The starting design is a 121-residue nanobody that sits against a DUF2294 domain-containing protein from Solirubrobacterales, with its CDR3 loop lying across a helix and a neighbouring strand. Nothing here was measured: the structures and all effects on binding are a model's predictions.

The target sequence is: MRSAISQAIVRIHAEYYGKGATQAKTYVWDNLVVTVLRDVLTVAERTLIEVDRADTVRDVRAKFQFSLEPTFRAAVERLTGRRVHSFMSQVDPGNGCGVEVFVLEPLAQGNDDDGPAAA

The nanobody starts as: QVQLVESGGGLVQAGGSLRLSCAASGFTFSDEDTYWYRQAPGKEREWVAAIDDEGGDKRYADSVKGRFTISRDNAKNTVYLQMNSLKPEDTAVYYCNVWAEDDNFWFESYWGQGTQVTVSA

Predicted structure:
Amino acid sequence: MRSAISQAIVRIHAEYYGKGATQAKTYVWDNLVVTVLRDVLTVAERTLIEVDRADTVRDVRAKFQFSLEPTFRAAVERLTGRRVHSFMSQVDPGNGCGVEVFVLEPLAQGNDDDGPAAA
Amino acid sequence: QVQLVESGGGLVQAGGSLRLSCAASGFTFSDEDTYWYRQAPGKEREWVAAIDDEGGDKRYADSVKGRFTISRDNAKNTVYLQMNSLKPEDTAVYYCNVWAEDDNFWFESYWGQGTQVTVSA
């Protein structure tokens, strides 16, 4: 499940930005799913950072992540079998890292922590 | 370490066939989806085909549907691309690709060195 989520998130980044992350790591704790992404910036975005326009990169990424929220939710819901209650996303332009955070709704039958701990 | 080694490329006339192989090591091959990509001179690398970990779900780019067949043998840690009815447009370096977790659980992409396929008119 972790690697499938990482794969889906990386693919969404590649499809919509033309460049996916080069690494991803997914953590699953109860109803919390977090995917950390490395090397998420395009060449154009790195150029903007070099000319002191990191705020522009952060703002544009935030707007795209908001627009992509339904796509991210659908992928995680399909792979976990659980509904997503909240989605949060951030990019750190200075380090080229991103994070996707999904807070899942509790399992309908109350056995929501049955999944193995991470790794 | 994860390693992927492509083989089976070569020179073939239009209408001919080739079978590419990709031997995998250094990860649990049977757990991961596997992909073929190609890159023609002066063009971006493009996706060609995908196969899931069990081999039941196979997907193809529109440009190769009906001509190419992806398959895998998990006992041999190998993925194959059967290329039939080859066209000059299929001329490219062909790469196999996998995404897998490393020893630190980072999910990342691995590529082989590629194998050249040249289709003459």
């Amino acid at each position: 499940m972790r690697s499938a989520i990482s794969q889906a998130i990386v693919r969404i980044h590649a499809e919509y930005y033309g460049k996916g992350a080069t690494q991803a790591k997914t953590y699953v704790w109860d109803n919390l799913v977090v995917t950390v992404l490395r090397d998420v910036l395009t060449v154009a975005e790195r150029t903007l950072i070099e000319v002191d326009r990191a705020d522009t990169v952060r703002d544009v990424r935030a707007k795209f992540q908001f627009s992509l929220e339904p796509t991210f939710r659908a992928a995680v819901e399909r792979l976990t079998g659980r509904r997503v209650h909240s989605f949060m996303s951030q990019v750190d332009p200075g380090n080229g890292c991103g994070v996707e955070v999904f807070v899942l709704e509790p399992l309908a039958q109350g056995n929501d922590d049955d999944g193995p701990a991470a790794a | 370490q994860v390693q992927l080694v492509e083989s089976g490329g070569g020179l073939v006339q239009a209408g001919g066939s080739l079978r590419l192989s990709c031997a995998a090591s250094g990860f649990t091959f049977s757990d991961e989806d596997t992909y073929w990509y190609r890159q023609a001179p002066g063009k971006e690398r493009e996706w060609v085909a995908a196969i899931d970990d069990e081999g039941g779900d196979k997907r193809y780019a529109d440009s190769v549907k009906g001509r190419f067949t992806i398959s895998r043998d998990n006992a041999k840690n190998t993925v194959y691309l059967q290329m039939n009815s080859l066209k000059p447009e299929d001329t490219a370096v062909y790469y196999c690709n996998v995404w897998a977790e490393d020893d630190n659980f980072w999910f990342e992409s691995y590529w082989g060195q590629g194998t050249q396929v040249t289709v003459s008119a």

Numbering is sequential along each chain and follows no antibody scheme. In CDR3, W106 rests against target Q23, A24, K25, V36 and R38, while F107 touches the helix and pairs its backbone with target A24. The binder's N104 and E108 hydrogen bond to the same strand. Along the helix, binder W99 covers target V10, and Y35 of CDR1 hydrogen bonds to target R11.

What do D52E and G55D in CDR2 do together with W99Y in CDR3? Predicted affinity is higher, and this becomes the running best. D52 had no lasting contact, but the longer E52 reaches target R11 and forms a salt bridge. Y99 keeps tryptophan's packing against target V10 and adds both packing on target A21 and a hydrogen bond to its backbone. D55, like the glycine before it, makes no stable contact. Nearby, binder D33 and D53 pick up hydrogen bonds to target Q7. E52 and Y99 are plausible contributors, though this round cannot divide the credit.

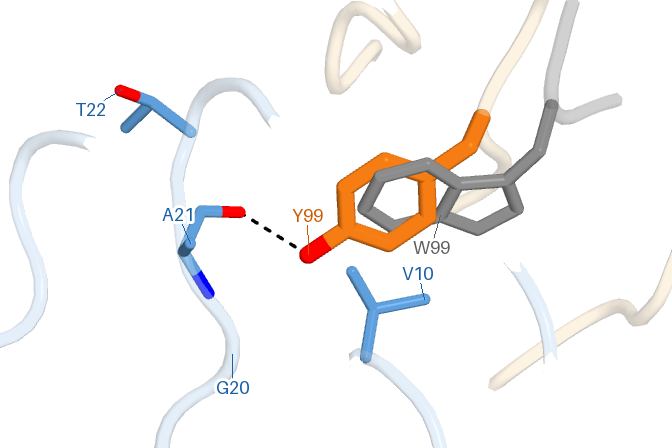
W99Y near target V10, G20, A21 and T22, with the old side chain in gray, the new one in orange and target residues in blue. The close-ups each come from a single predicted structure, whose polar contacts are dashed; some don't hold up in repeat predictions, and the text doesn't count them.

How does W106M fare in CDR3? It brings a large predicted loss. Tryptophan spreads across target Q23, A24, K25, V36 and R38, and with methionine the model cannot place the nanobody reliably. A thin, flexible chain probably cannot cover these strands as a broad ring does.

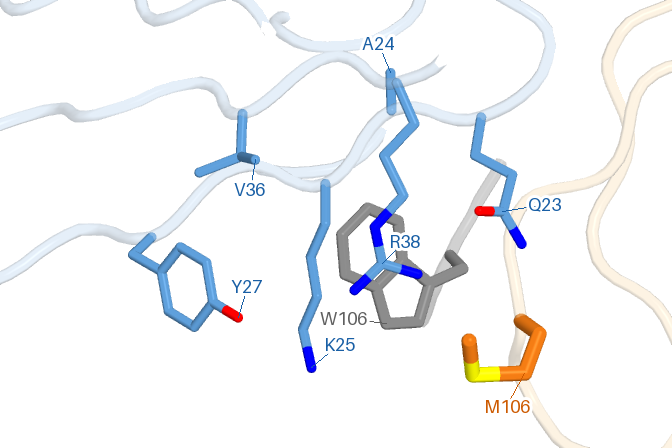
W106M overlaid on the earlier design's pose, with target Q23, A24, K25, Y27, V36 and R38.

What about S109D, further along the loop? Predicted affinity is far lower. Serine sits against target T22, their backbones joined by a hydrogen bond, whereas the aspartate variant has no dependable binding position. A larger, charged group may be hard to fit where the chains run so close.

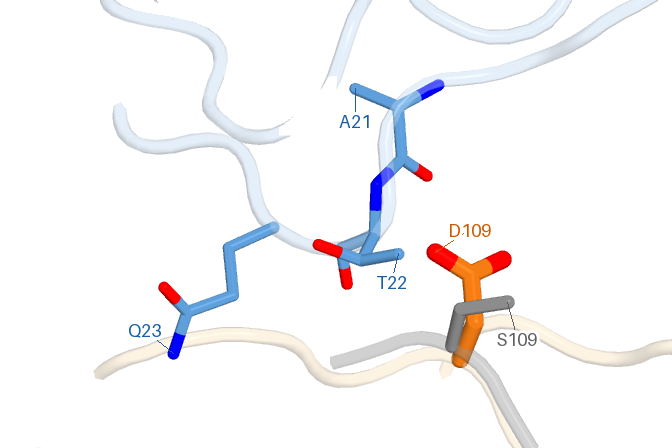
S109D overlaid on the earlier design's pose, with target A21, T22 and Q23.

What happens when Y99L replaces a ring with an aliphatic chain? Predicted affinity is about the same, and the running best keeps tyrosine. Leucine still covers target V10 but gives up the packing and hydrogen bond at target A21. This suggests that the A21 contacts are dispensable when a suitable hydrophobic group meets V10.

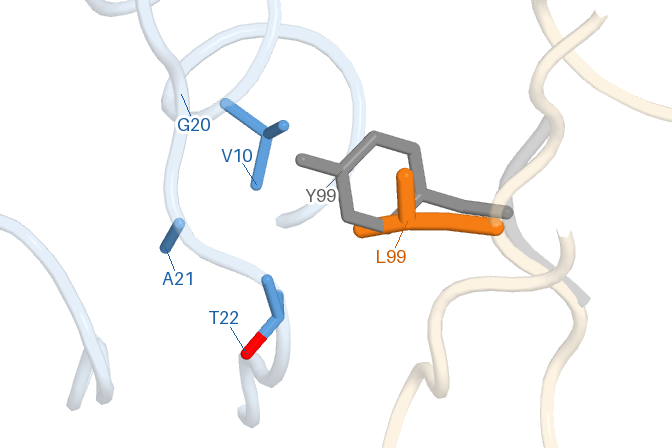
Y99L beside target V10, G20, A21 and T22.

And Y99H, which puts a different ring there? The result is a large predicted loss. Where tyrosine engaged target V10 and A21, histidine leaves the whole complex uncertain. Its smaller, more polar ring may be a poor partner for those nonpolar side chains.

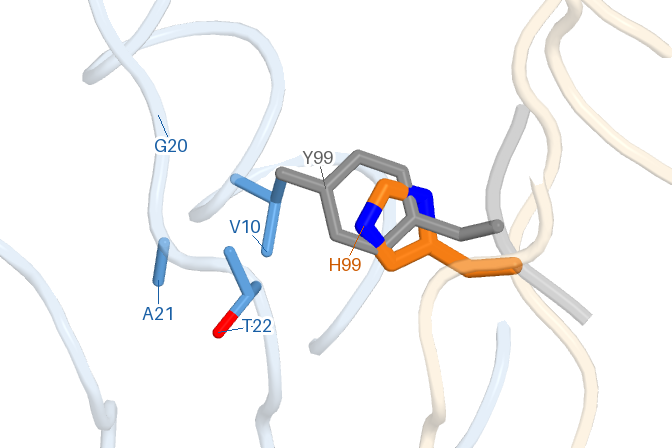
Y99H beside target V10, G20, A21 and T22.

What comes of combining R59S in CDR2 with Y99F and F105W in CDR3? Predicted affinity is much lower. Beforehand, R59 formed a salt bridge with target E15, Y99 bonded to the backbone of target A21, and F105 only brushed target A24 and K25. Serine lacks the charge, phenylalanine lacks the hydroxyl, and tryptophan adds bulk. With three mutations and no trustworthy structure, none can be singled out.

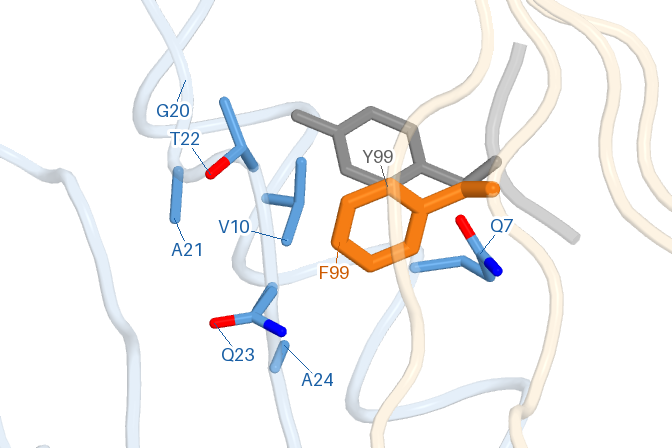
Y99F among target Q7, V10 and G20 through A24.

How does Y99H behave alongside F107Y and S109A? This round gives a predicted loss. H99 holds on to target V10 and the hydrogen bond to A21, but no longer packs against A21. Y107 keeps phenylalanine's contacts and adds a hydrogen bond to target Q7, while A109 meets target T22 as serine did. Histidine is a reasonable suspect, given its result alone, but the contacts do not establish why the loss is milder here.

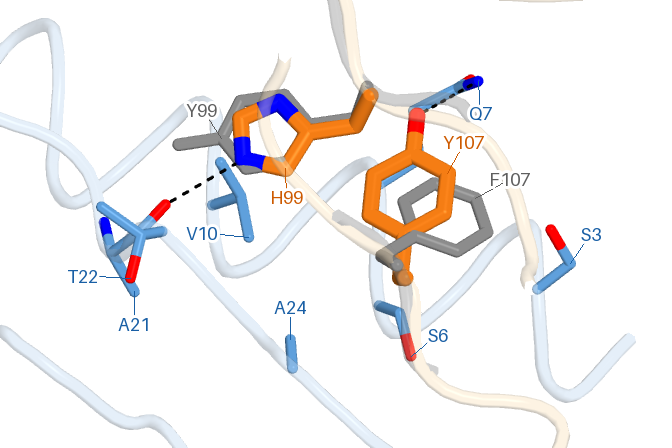
F107Y and Y99H with target S3, S6, Q7, V10, A21, T22 and A24.

What does removing a CDR2 side chain with D53G do? It yields a predicted gain and joins the running best. The aspartate hydrogen bonded to target Q7, and glycine has no consistent contact. The only addition brings binder R59 near the like-charged target R11, so the contacts do not explain the gain. Glycine may let the loop relax, or spare it the cost of partly burying a charge.

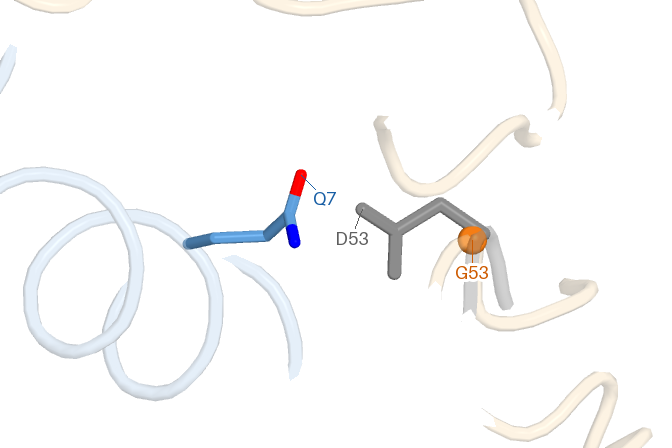
D53G next to target Q7.

How do E32H in CDR1 and W106D and F107H in CDR3 work out together? Predicted affinity falls far below that of the running best. E32 only grazed target Q7, but W106 covered the strands and F107 lay against target S6, Q7 and A24. The variant cannot be positioned with confidence. Making two hydrophobic contacts polar or charged is the likely cause, although their effects are not separated.

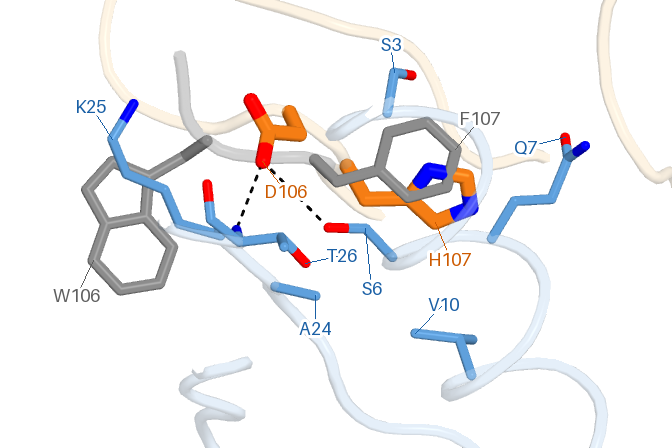
W106D and F107H with target S3, S6, Q7, V10, A24, K25 and T26.

What about F107L by itself? Predicted affinity is higher, and leucine is carried forward. Like phenylalanine, it nestles against target S6, Q7 and A24 and pairs its backbone with A24. Meanwhile, target Q7 trades a hydrogen bond with the backbone of binder D33 for one with that of Y99. An aromatic ring appears unnecessary here, and leucine may fit more comfortably between helix and strand.

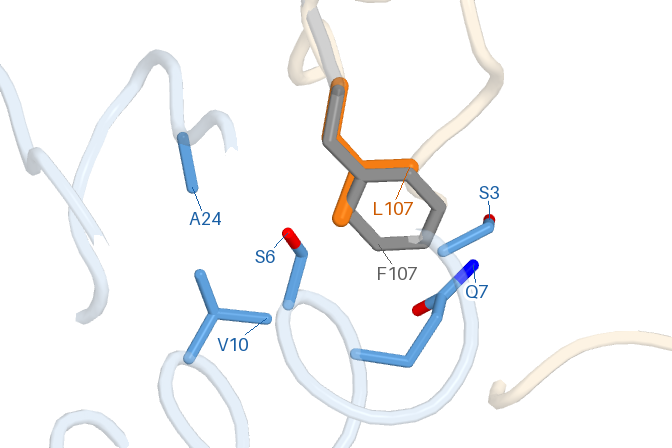
F107L among target S3, S6, Q7, V10 and A24.

What follows from N104D, F105G and E108R, all in CDR3? Predicted affinity is essentially unchanged, so none is kept. D104 retains the backbone hydrogen bond to target K25, and G105 skims the surface as phenylalanine did. R108 loses glutamate's hydrogen bond and packing at target Q23, and framework contacts from binder E44 to target V43 and from W47 to target A14 also go. These losses seem either tolerable or offset within the combination.

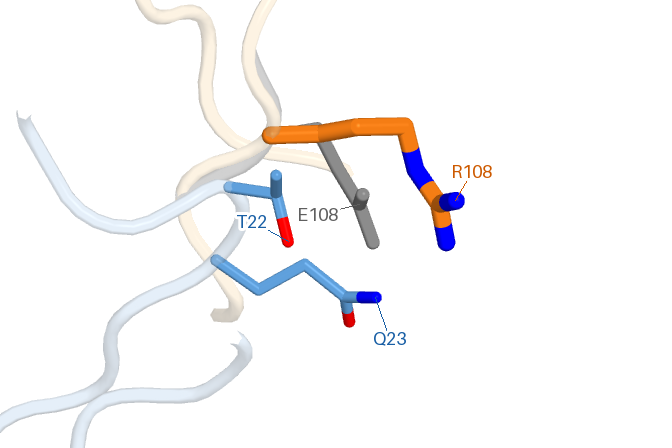
E108R beside target T22 and Q23.

What is the effect of E32N in CDR1? There is no clear predicted gain or loss, and glutamate stays. In the running best, E32 now hydrogen bonds to target Q7, and asparagine does the same. Since glutamine is neutral, a polar partner probably serves with or without a charge.

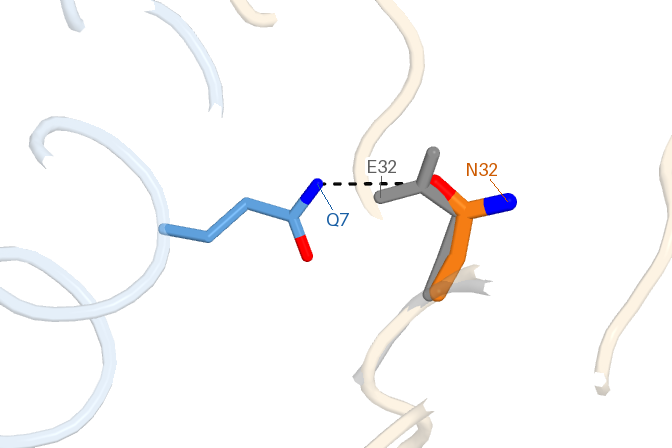
E32N next to target Q7.

How does isoleucine do, in Y99I? The predicted loss is large. I99 keeps the packing on target V10 and the backbone bond to target Q7, but loses both contacts with A21. Binder Y37 and E44 also lose hydrogen bonds to the backbones of target G20 and V43. Leucine gave up A21 at no evident cost, albeit in an earlier design, so shape may be the difference: isoleucine branches right beside the backbone and could shift how the nanobody sits.

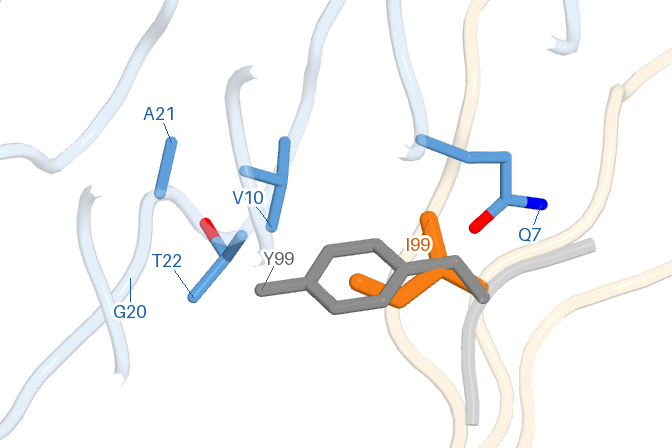
Y99I with target Q7, V10, G20, A21 and T22.

What does N104D do alone? Predicted affinity stays about level, and the running best is unchanged. Both residues reach target K25 through their own backbone, which may be why the side chain matters little. The new charge forms no salt bridge with that lysine, and elsewhere binder Y99 loses its packing on target A21.

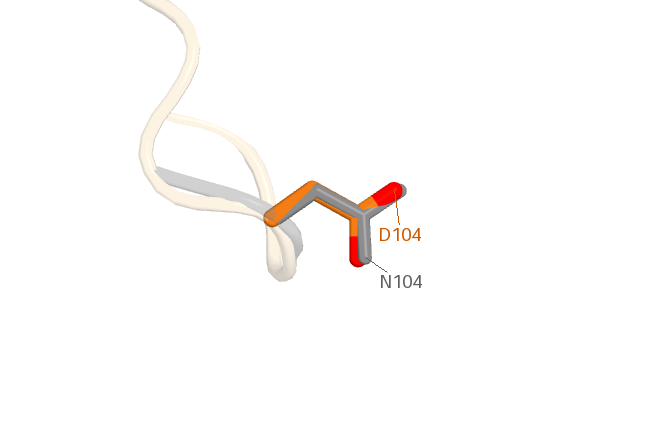
A close-up of N104D on the binder.

What if E54I puts a hydrophobic residue in CDR2? It makes little difference to predicted affinity and is not adopted. Glutamate had no persistent contact, and isoleucine only just reaches target A4. The position seems too peripheral to bury much surface.

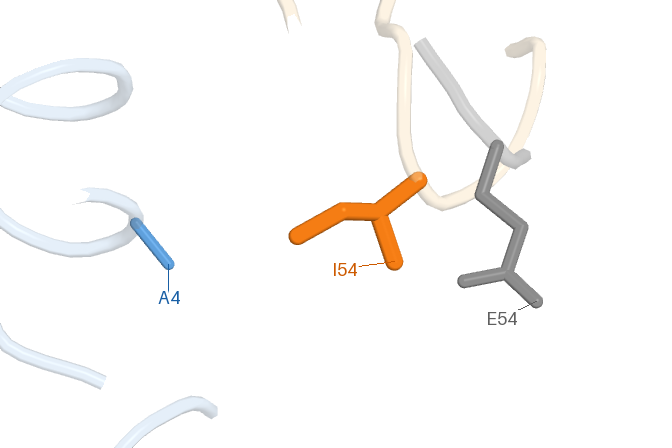
E54I near target A4.

Where does combining E32N, E108R and S109G lead? Predicted affinity is roughly equal to that of the running best, which stays in place. N32 keeps the hydrogen bond to target Q7. R108 this time preserves the contacts with target Q23, though it brings a positive charge near target R38. G109 loses serine's packing on target T22 but retains the backbone pairing, which may be the more important part.

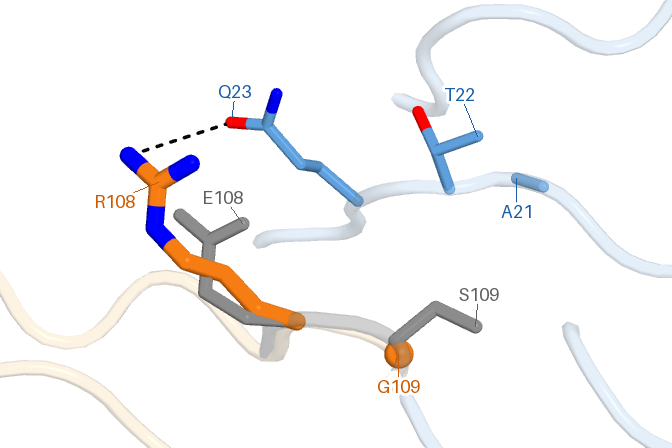
E108R and S109G along target A21, T22 and Q23.

And what of a ring at that position, with S109F? Predicted affinity is far lower. Serine's close pairing with target T22 gives way to a complex the model cannot settle. Aspartate did likewise, whereas variants carrying alanine or glycine kept the pairing, so limited room is the simplest inference.

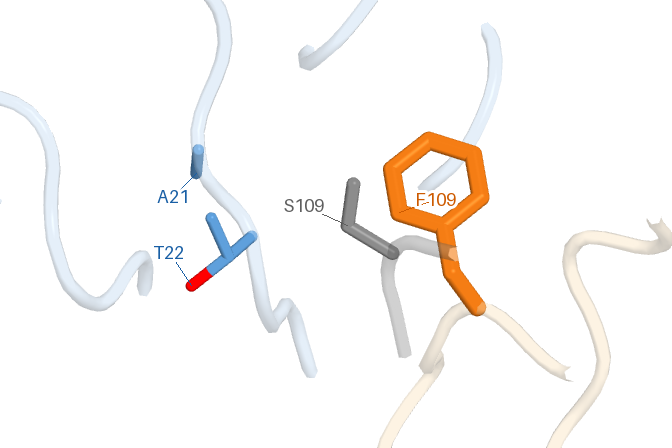
S109F beside target A21 and T22.

The best design overall carries D52E, D53G, G55D, W99Y and F107L. Its predicted affinity is far higher than the starting design's, and its interface is modelled with confidence.

Its sequence is: QVQLVESGGGLVQAGGSLRLSCAASGFTFSDEDTYWYRQAPGKEREWVAAIEGEDGDKRYADSVKGRFTISRDNAKNTVYLQMNSLKPEDTAVYYCNVYAEDDNFWLESYWGQGTQVTVSA

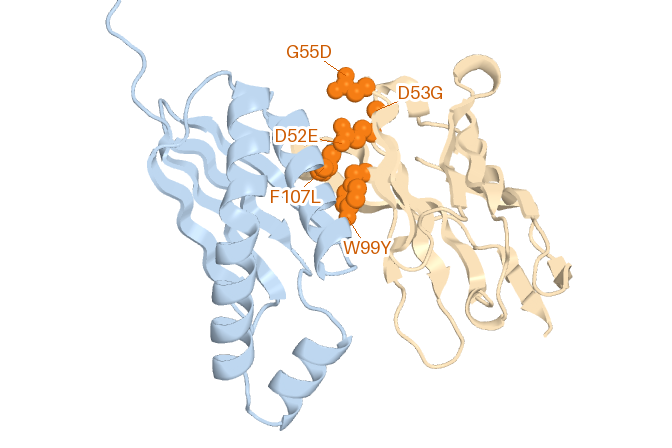
The whole final complex, with the target in pale blue, the binder in pale orange and side chains that differ from the start as orange spheres.

Against this target, the predictions favor a CDR3 that pairs its backbone with the strand at target T22 and A24, using binder positions 109 and 107. Around that pairing they favor a broad tryptophan at 106, leucine over phenylalanine at 107, and a small residue such as serine at 109. Binder position 99 needs to cover target V10 with a suitable shape: tyrosine does so, and leucine did comparably where tried.

Around this core, the best design meets target R11 with acidic D33 and E52, and its framework residues Y37, E44 and W47 bond to the target's backbone. Glycine is preferred to aspartate at binder position 53, while 32, 54 and 104 tolerate the mutations tried singly, and 108 accepts arginine in combination. The predictions argue against giving up the ring at 106, putting histidine or isoleucine at 99, and adding bulk or charge at 109.